The binder covers a largely helical surface of a TM2 domain-containing protein from Pseudomonadota, where a hydrophobic patch rich in phenylalanine adjoins a charged region rich in arginine and lysine. The binder is a 77-residue miniprotein with two helices joined by a loop. All structures and binding outcomes here are predictions, with no experimental measurements behind them.

Target sequence: MSTIVQRPPLNPYLVLAIAVAFPGAGHVVTGYPERGLRFAFFTLLFVVFTWHFSTPEQSFVGRSAGGLFVWALSIPDAYKLARVQYEQWKSKRLRG

Starting binder sequence: SPEKEELKIEMEELMEIQEIILEGFVDYIKNLLKNAPGGIGPPGKEIILKPVEEFVEFIAEDQEEDMPLLEEVLEED

Modelled complex:
Amino acid sequence: MSTIVQRPPLNPYLVLAIAVAFPGAGHVVTGYPERGLRFAFFTLLFVVFTWHFSTPEQSFVGRSAGGLFVWALSIPDAYKLARVQYEQWKSKRLRG
Amino acid sequence: SPEKEELKIEMEELMEIQEIILEGFVDYIKNLLKNAPGGIGPPGKEIILKPVEEFVEFIAEDQEEDMPLLEEVLEED
Repeated sequence: MSTIVQRPPLNPYLVLAIAVAFPGAGHVVTGYPERGLRFAFFTLLFVVFTWHFSTPEQSFVGRSAGGLFVWALSIPDAYKLARVQYEQWKSKRLRG
Repeated sequence: SPEKEELKIEMEELMEIQEIILEGFVDYIKNLLKNAPGGIGPPGKEIILKPVEEFVEFIAEDQEEDMPLLEEVLEED
């Protein structure tokens, strides 16, 4: 009995928006919760690190930059998965 | 086929963007440790740089895992 999904995957642009909203969320909604958790963990870890080693006089962005880099990395990573899934679904739809 | 080549180019561009951001991340962390108030000795730098290395490896593993998925899409059934 096939578990092949005939339903379309999430719109890649929707996944992109979700990934921007929360680090790792885009991975969770595309079916990669472990990768999503790793991105969320590293984001939090490096926010704490850079906050600890920066001065209070720096801007919020300057103190949180370590986490912002990880968050910025998670966005294209999640989009890649969504794009690949969309193309896989499109190809399989033509085959029935 | 033009459509499969376009997808391949798009994925390569995304991986390149990730590499640029990762390089900037590593550079930022190294600069932060160099300029930390009061200085940070070698043991303190190791505590921070080891998780950075683990994160770099995580990104590399992700990209390696994504290649079979991309190859499957490019090989139409």

Each trial mutates the parent sequence, the best binder so far, and only improvements are carried forward.

## Trial 1

With Phe58Asp + Val73Ile + Asp77Phe installed, the binder is predicted to be about equivalent to the parent sequence. Position 58 trades packing against target Arg38, Phe39 and Phe42 for a salt bridge to that arginine, while Ile73 additionally reaches target Val84. Gains and losses may cancel.

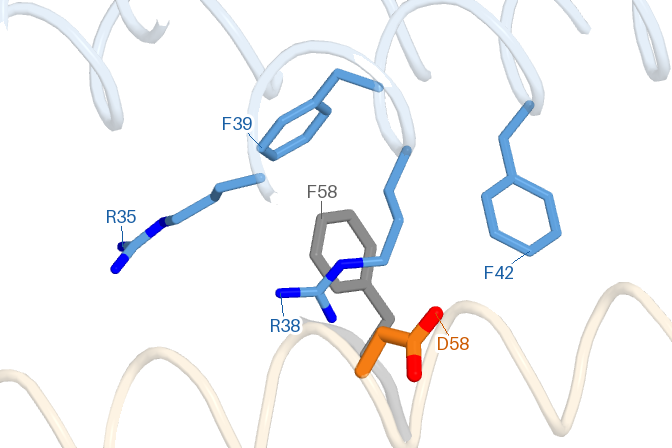
Phe58Asp beside target Arg38, Phe39 and Phe42, with the old side chain gray, the new one orange and target residues blue. Throughout, dashed lines are the polar contacts of just the one model drawn; the discussion ignores those that don't recur across predictions.

## Trial 2

The binder bearing Leu14Glu + Gly24Ile + Asp66Asn is expected to bind less well than the parent sequence. Neutral Asn66 gives up salt bridges to target Arg35 and Lys80, and Glu14 loses contact with target Tyr79. These losses plausibly outweigh Ile24's new packing against target Phe69.

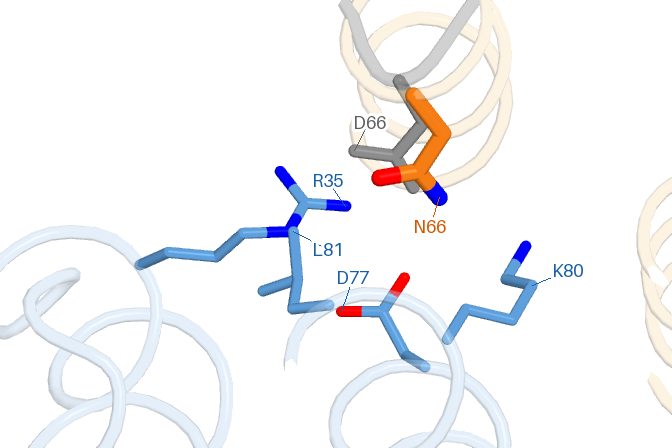
Asp66Asn with target Arg35, Asp77, Lys80 and Leu81.

## Trial 3

Leu7Phe + Asp62Asn raises the predicted affinity. The larger Phe7 adds target Val84 to its contacts with target Arg83 and Glu87. Asn62 loses a salt bridge but still rests against target Arg35, and removing its charge may relieve repulsion from target Asp77. Both mutations are carried forward.

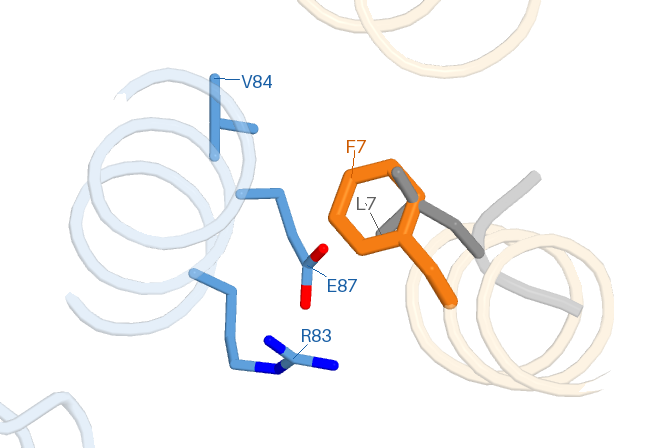
Leu7Phe with target Arg83, Val84 and Glu87.

## Trial 4

Phe25Leu + Leu32Trp + Asp66Tyr gives a worse predicted binder. The smaller Leu25 no longer reaches target Gly66 or Val70, and Trp32 loses target Thr50. Tyr66 hydrogen-bonds to target Arg35 and Asp77, which may be a poor exchange for the aspartate's salt bridges.

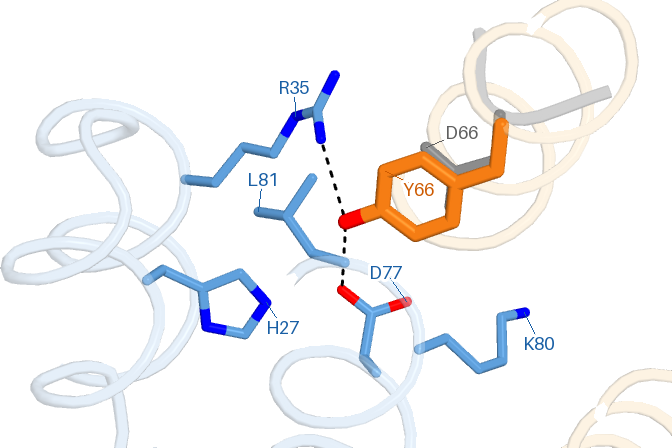
Asp66Tyr with target Arg35, Asp77, Lys80 and Leu81.

## Trial 5

Phe25Tyr + Ile48Met + Asn62Met is predicted to weaken binding. Met48 keeps the same partners and Met62 gains some, but Tyr25, like leucine before it, loses target Gly66 and Val70. This hydrophobic site may accommodate an added hydroxyl poorly.

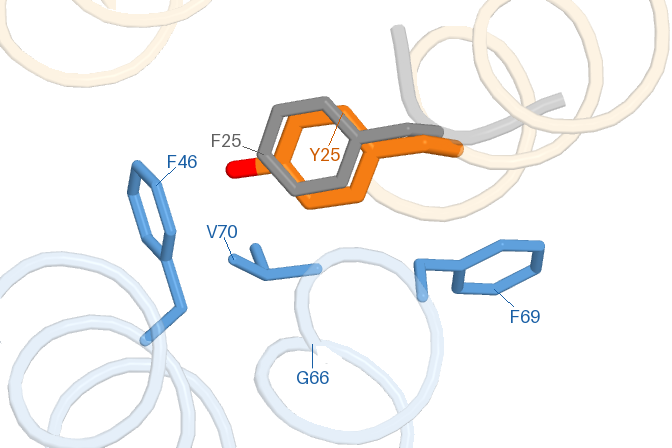
Phe25Tyr with target Phe46, Gly66, Phe69 and Val70.

## Trial 6

With Ile29His + Glu61Ala + Glu76Asp installed, modelled binding is about the same. His29 packs against target Phe46, Ala61 forfeits the salt bridge to target Arg38, and Asp76 keeps the one to target Arg95. The lost bridge appears either dispensable or compensated.

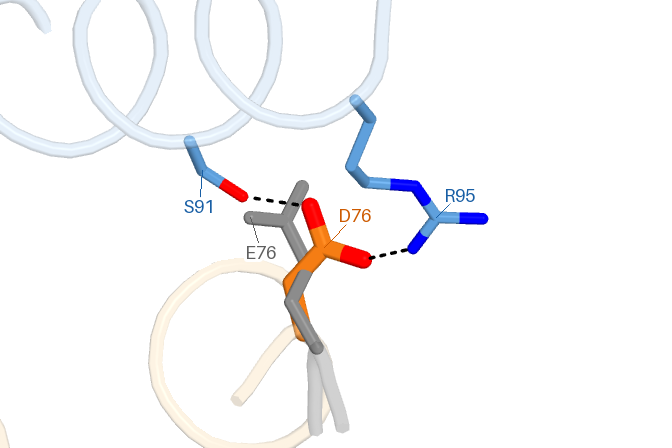
Glu76Asp with target Ser91 and Arg95.

## Trial 7

The binder bearing Glu3Leu + Glu10Tyr + Glu76Asp is predicted to hold the target less tightly than the parent sequence. The three positions lose their salt bridges to target Lys90, Arg83 and Arg95, respectively. Neither Leu3 nor Tyr10 finds a stable contact in return, which probably leaves this basic stretch poorly engaged.

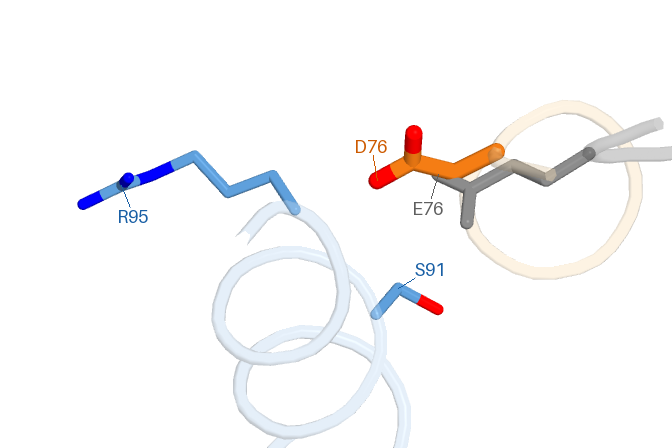
Glu76Asp beside target Ser91 and Arg95.

## Trial 8

Glu10Leu + Pro51Gln raises the computed affinity. Leu10 gives up polar bonds but, unlike tyrosine, stays packed against target Tyr79 and Arg83. Gln51 retains target Leu45 and Phe49 while losing target Phe46. The contacts do not explain the gain, although replacing a proline may stabilize the second helix. Both mutations join the parent sequence.

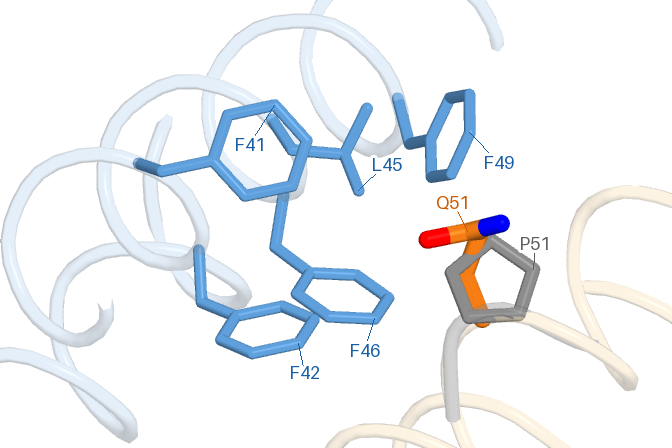
Pro51Gln with target Leu45, Phe46 and Phe49.

## Trial 9

Gln18Glu + Leu32Phe + Val52Thr gives a better predicted binder. Glu18 exchanges hydrogen bonds for a salt bridge to target Lys80, despite the nearby negative charge of target Asp77. Phe32 keeps target Thr50 and Phe53 as partners, while Thr52 largely withdraws from target Phe46. Binder Ile17, Pro37 and Ile47 also gain contacts, so the benefit may be distributed. All three mutations are kept.

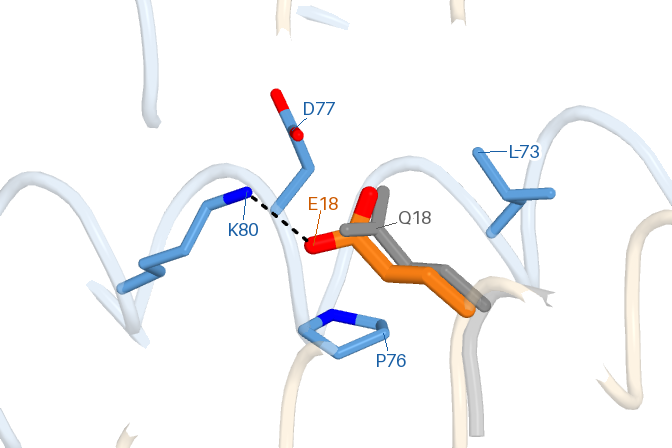
Gln18Glu with target Leu73, Pro76, Asp77 and Lys80.

## Trial 10

Leu69Ala + Glu76Ala is predicted to leave binding essentially unchanged. Binder Leu69 only grazes the target to begin with, and Ala76 drops a hydrogen bond to target Ser91. Both positions appear peripheral.

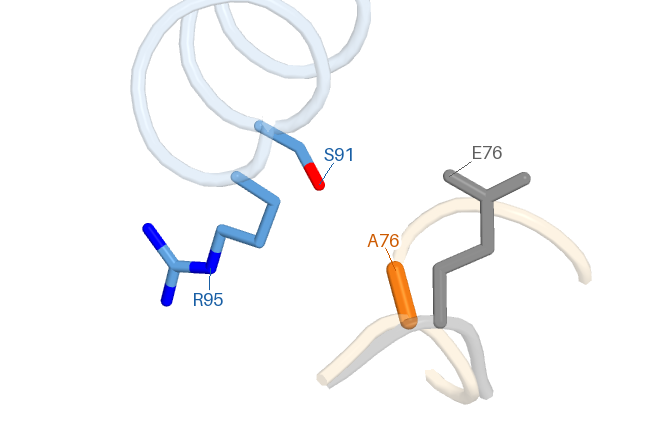
Glu76Ala with target Ser91 and Arg95.

## Trial 11

With Glu18Arg + Glu61Gln installed, the binder is expected to roughly match the parent sequence. Salt bridges to target Lys80 and Arg38 disappear, but Arg18 lies against target Leu73. New polar bonds from binder Asn62 and Glu65 to target Arg35 may make up the difference.

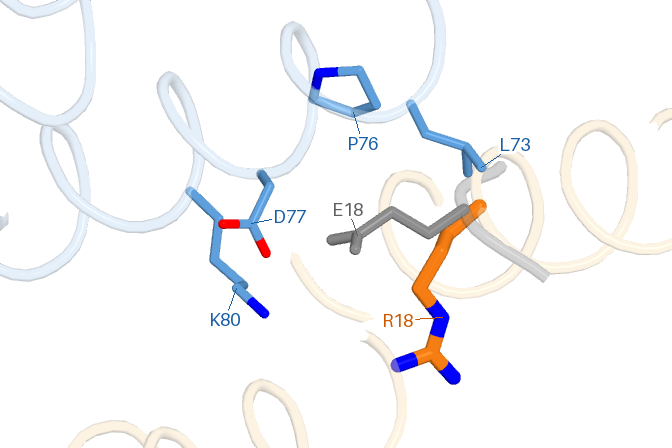
Glu18Arg with target Leu73, Pro76, Asp77 and Lys80.

## Trial 12

The binder bearing Leu14Glu + Asp66Glu is modelled to bind worse than the parent sequence. Glu66 preserves the aspartate's salt bridges, whereas Glu14 loses target Pro76 and binder Met11 loses target Arg83. A charge at the formerly hydrophobic position 14 is the likelier cause, though both trials containing Leu14Glu also alter position 66.

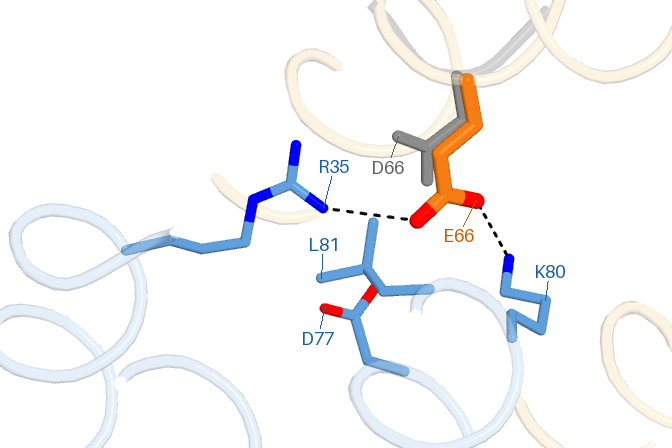
Asp66Glu with target Arg35, Asp77, Lys80 and Leu81.

## Trial 13

Leu22Pro + Phe55Leu + Glu76Met lowers the predicted affinity. The smaller Leu55 loses target Phe39 and Leu73. Pro22 still touches target Leu73 but may distort the first helix, where binder Glu18 and Phe25 both lose contacts. Met76 replaces a hydrogen bond to target Ser91 with packing.

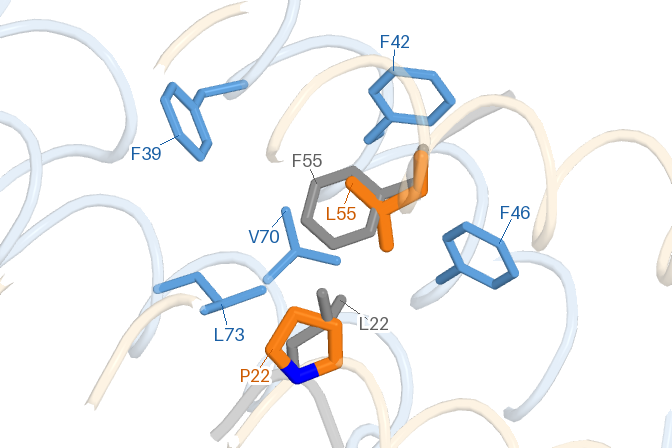
Phe55Leu and Leu22Pro with target Phe39, Phe42, Val70 and Leu73.

## Trial 14

Glu18Ser + Ala36Pro + Asp66His gives a far worse predicted binder. The variant cannot be placed reliably on the target, so its contacts are unknown. It removes both acids that pair with target Lys80 in the parent sequence, a plausible cause, although the loop proline could also contribute.

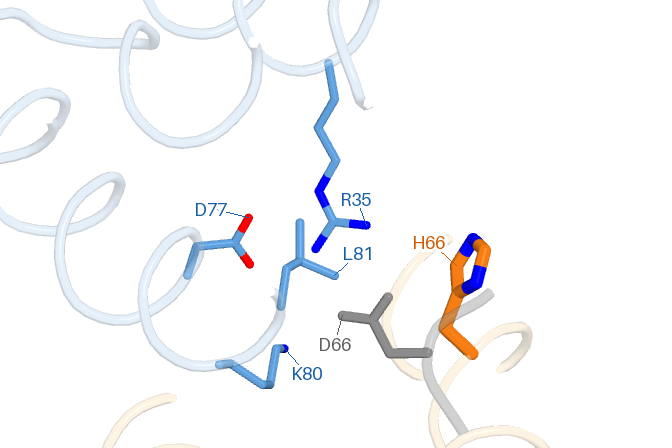
Asp66His, overlaid on the parent's pose, with target Arg35, Asp77 and Lys80.

## Trial 15

Gln51Pro + Ile59Tyr is predicted to weaken binding greatly. Again, no trustworthy complex emerges to explain the result. Tyrosine may be too bulky where binder Ile59 meets target Phe39 and Leu73. Proline may also strain the helix, although earlier parent sequences accommodate it at position 51.

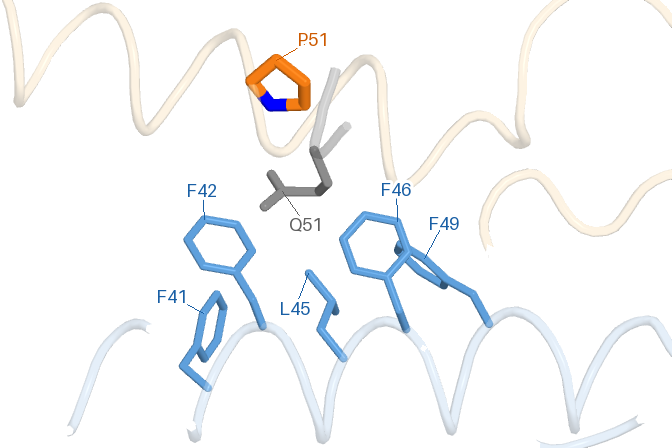
Gln51Pro, overlaid on the parent's pose, with target Leu45, Phe46 and Phe49.

## Trial 16

With Tyr28Phe + Gln51Lys + Ile59Val installed, predicted binding is about equivalent. Phe28 loses the hydrogen bond to the backbone of target Gly62, but keeps its ring contacts and adds target Thr50. Lys51 packs as glutamine does, and Val59 retains target Leu73 while losing target Phe39. At position 28, the hydroxyl seems dispensable.

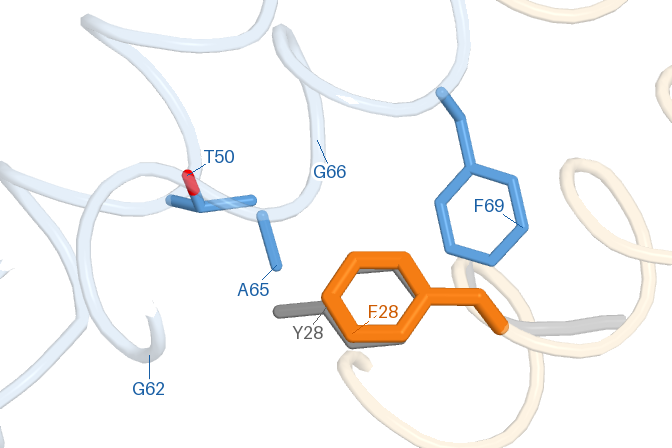
Tyr28Phe with target Thr50, Gly62, Ala65 and Phe69.

## Final design

The best design is that of trial 9, which is predicted to bind far better than the start. It carries Leu7Phe + Glu10Leu + Gln18Glu + Leu32Phe + Pro51Gln + Val52Thr + Asp62Asn.

Final binder sequence: SPEKEEFKILMEELMEIEEIILEGFVDYIKNFLKNAPGGIGPPGKEIILKQTEEFVEFIAENQEEDMPLLEEVLEED

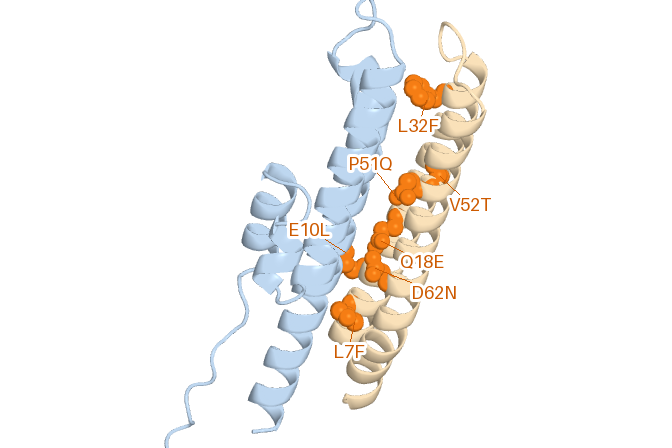
The final complex, with the target pale blue, the binder pale orange and side chains that differ from the start as orange spheres.

## What the predictions favor

Because every trial combines mutations, preferences at single positions are inferences. On the target's hydrophobic patch, the predictions favor phenylalanine at binder positions 25 and 55, supported by aromatic rings at 28 and 32 and a compact branched side chain at 59. Along the target helix from Pro76 to Glu87, they favor hydrophobic packing by binder Phe7, Leu10 and Leu14, even against charged residues, whose long side chains offer nonpolar surface.

At the cluster of target Arg35, Asp77 and Lys80, the favored binder has aspartate at 66, neutral asparagine at 62 and glutamate at 18, though arginine at 18 is tolerated alongside Glu61Gln. Binder positions 61, 69 and 76 appear permissive. The predictions argue against replacing binder Asp66, Phe25 or Phe55, placing an acid at 14 or tyrosine at 10 or 59, and introducing proline into either helix.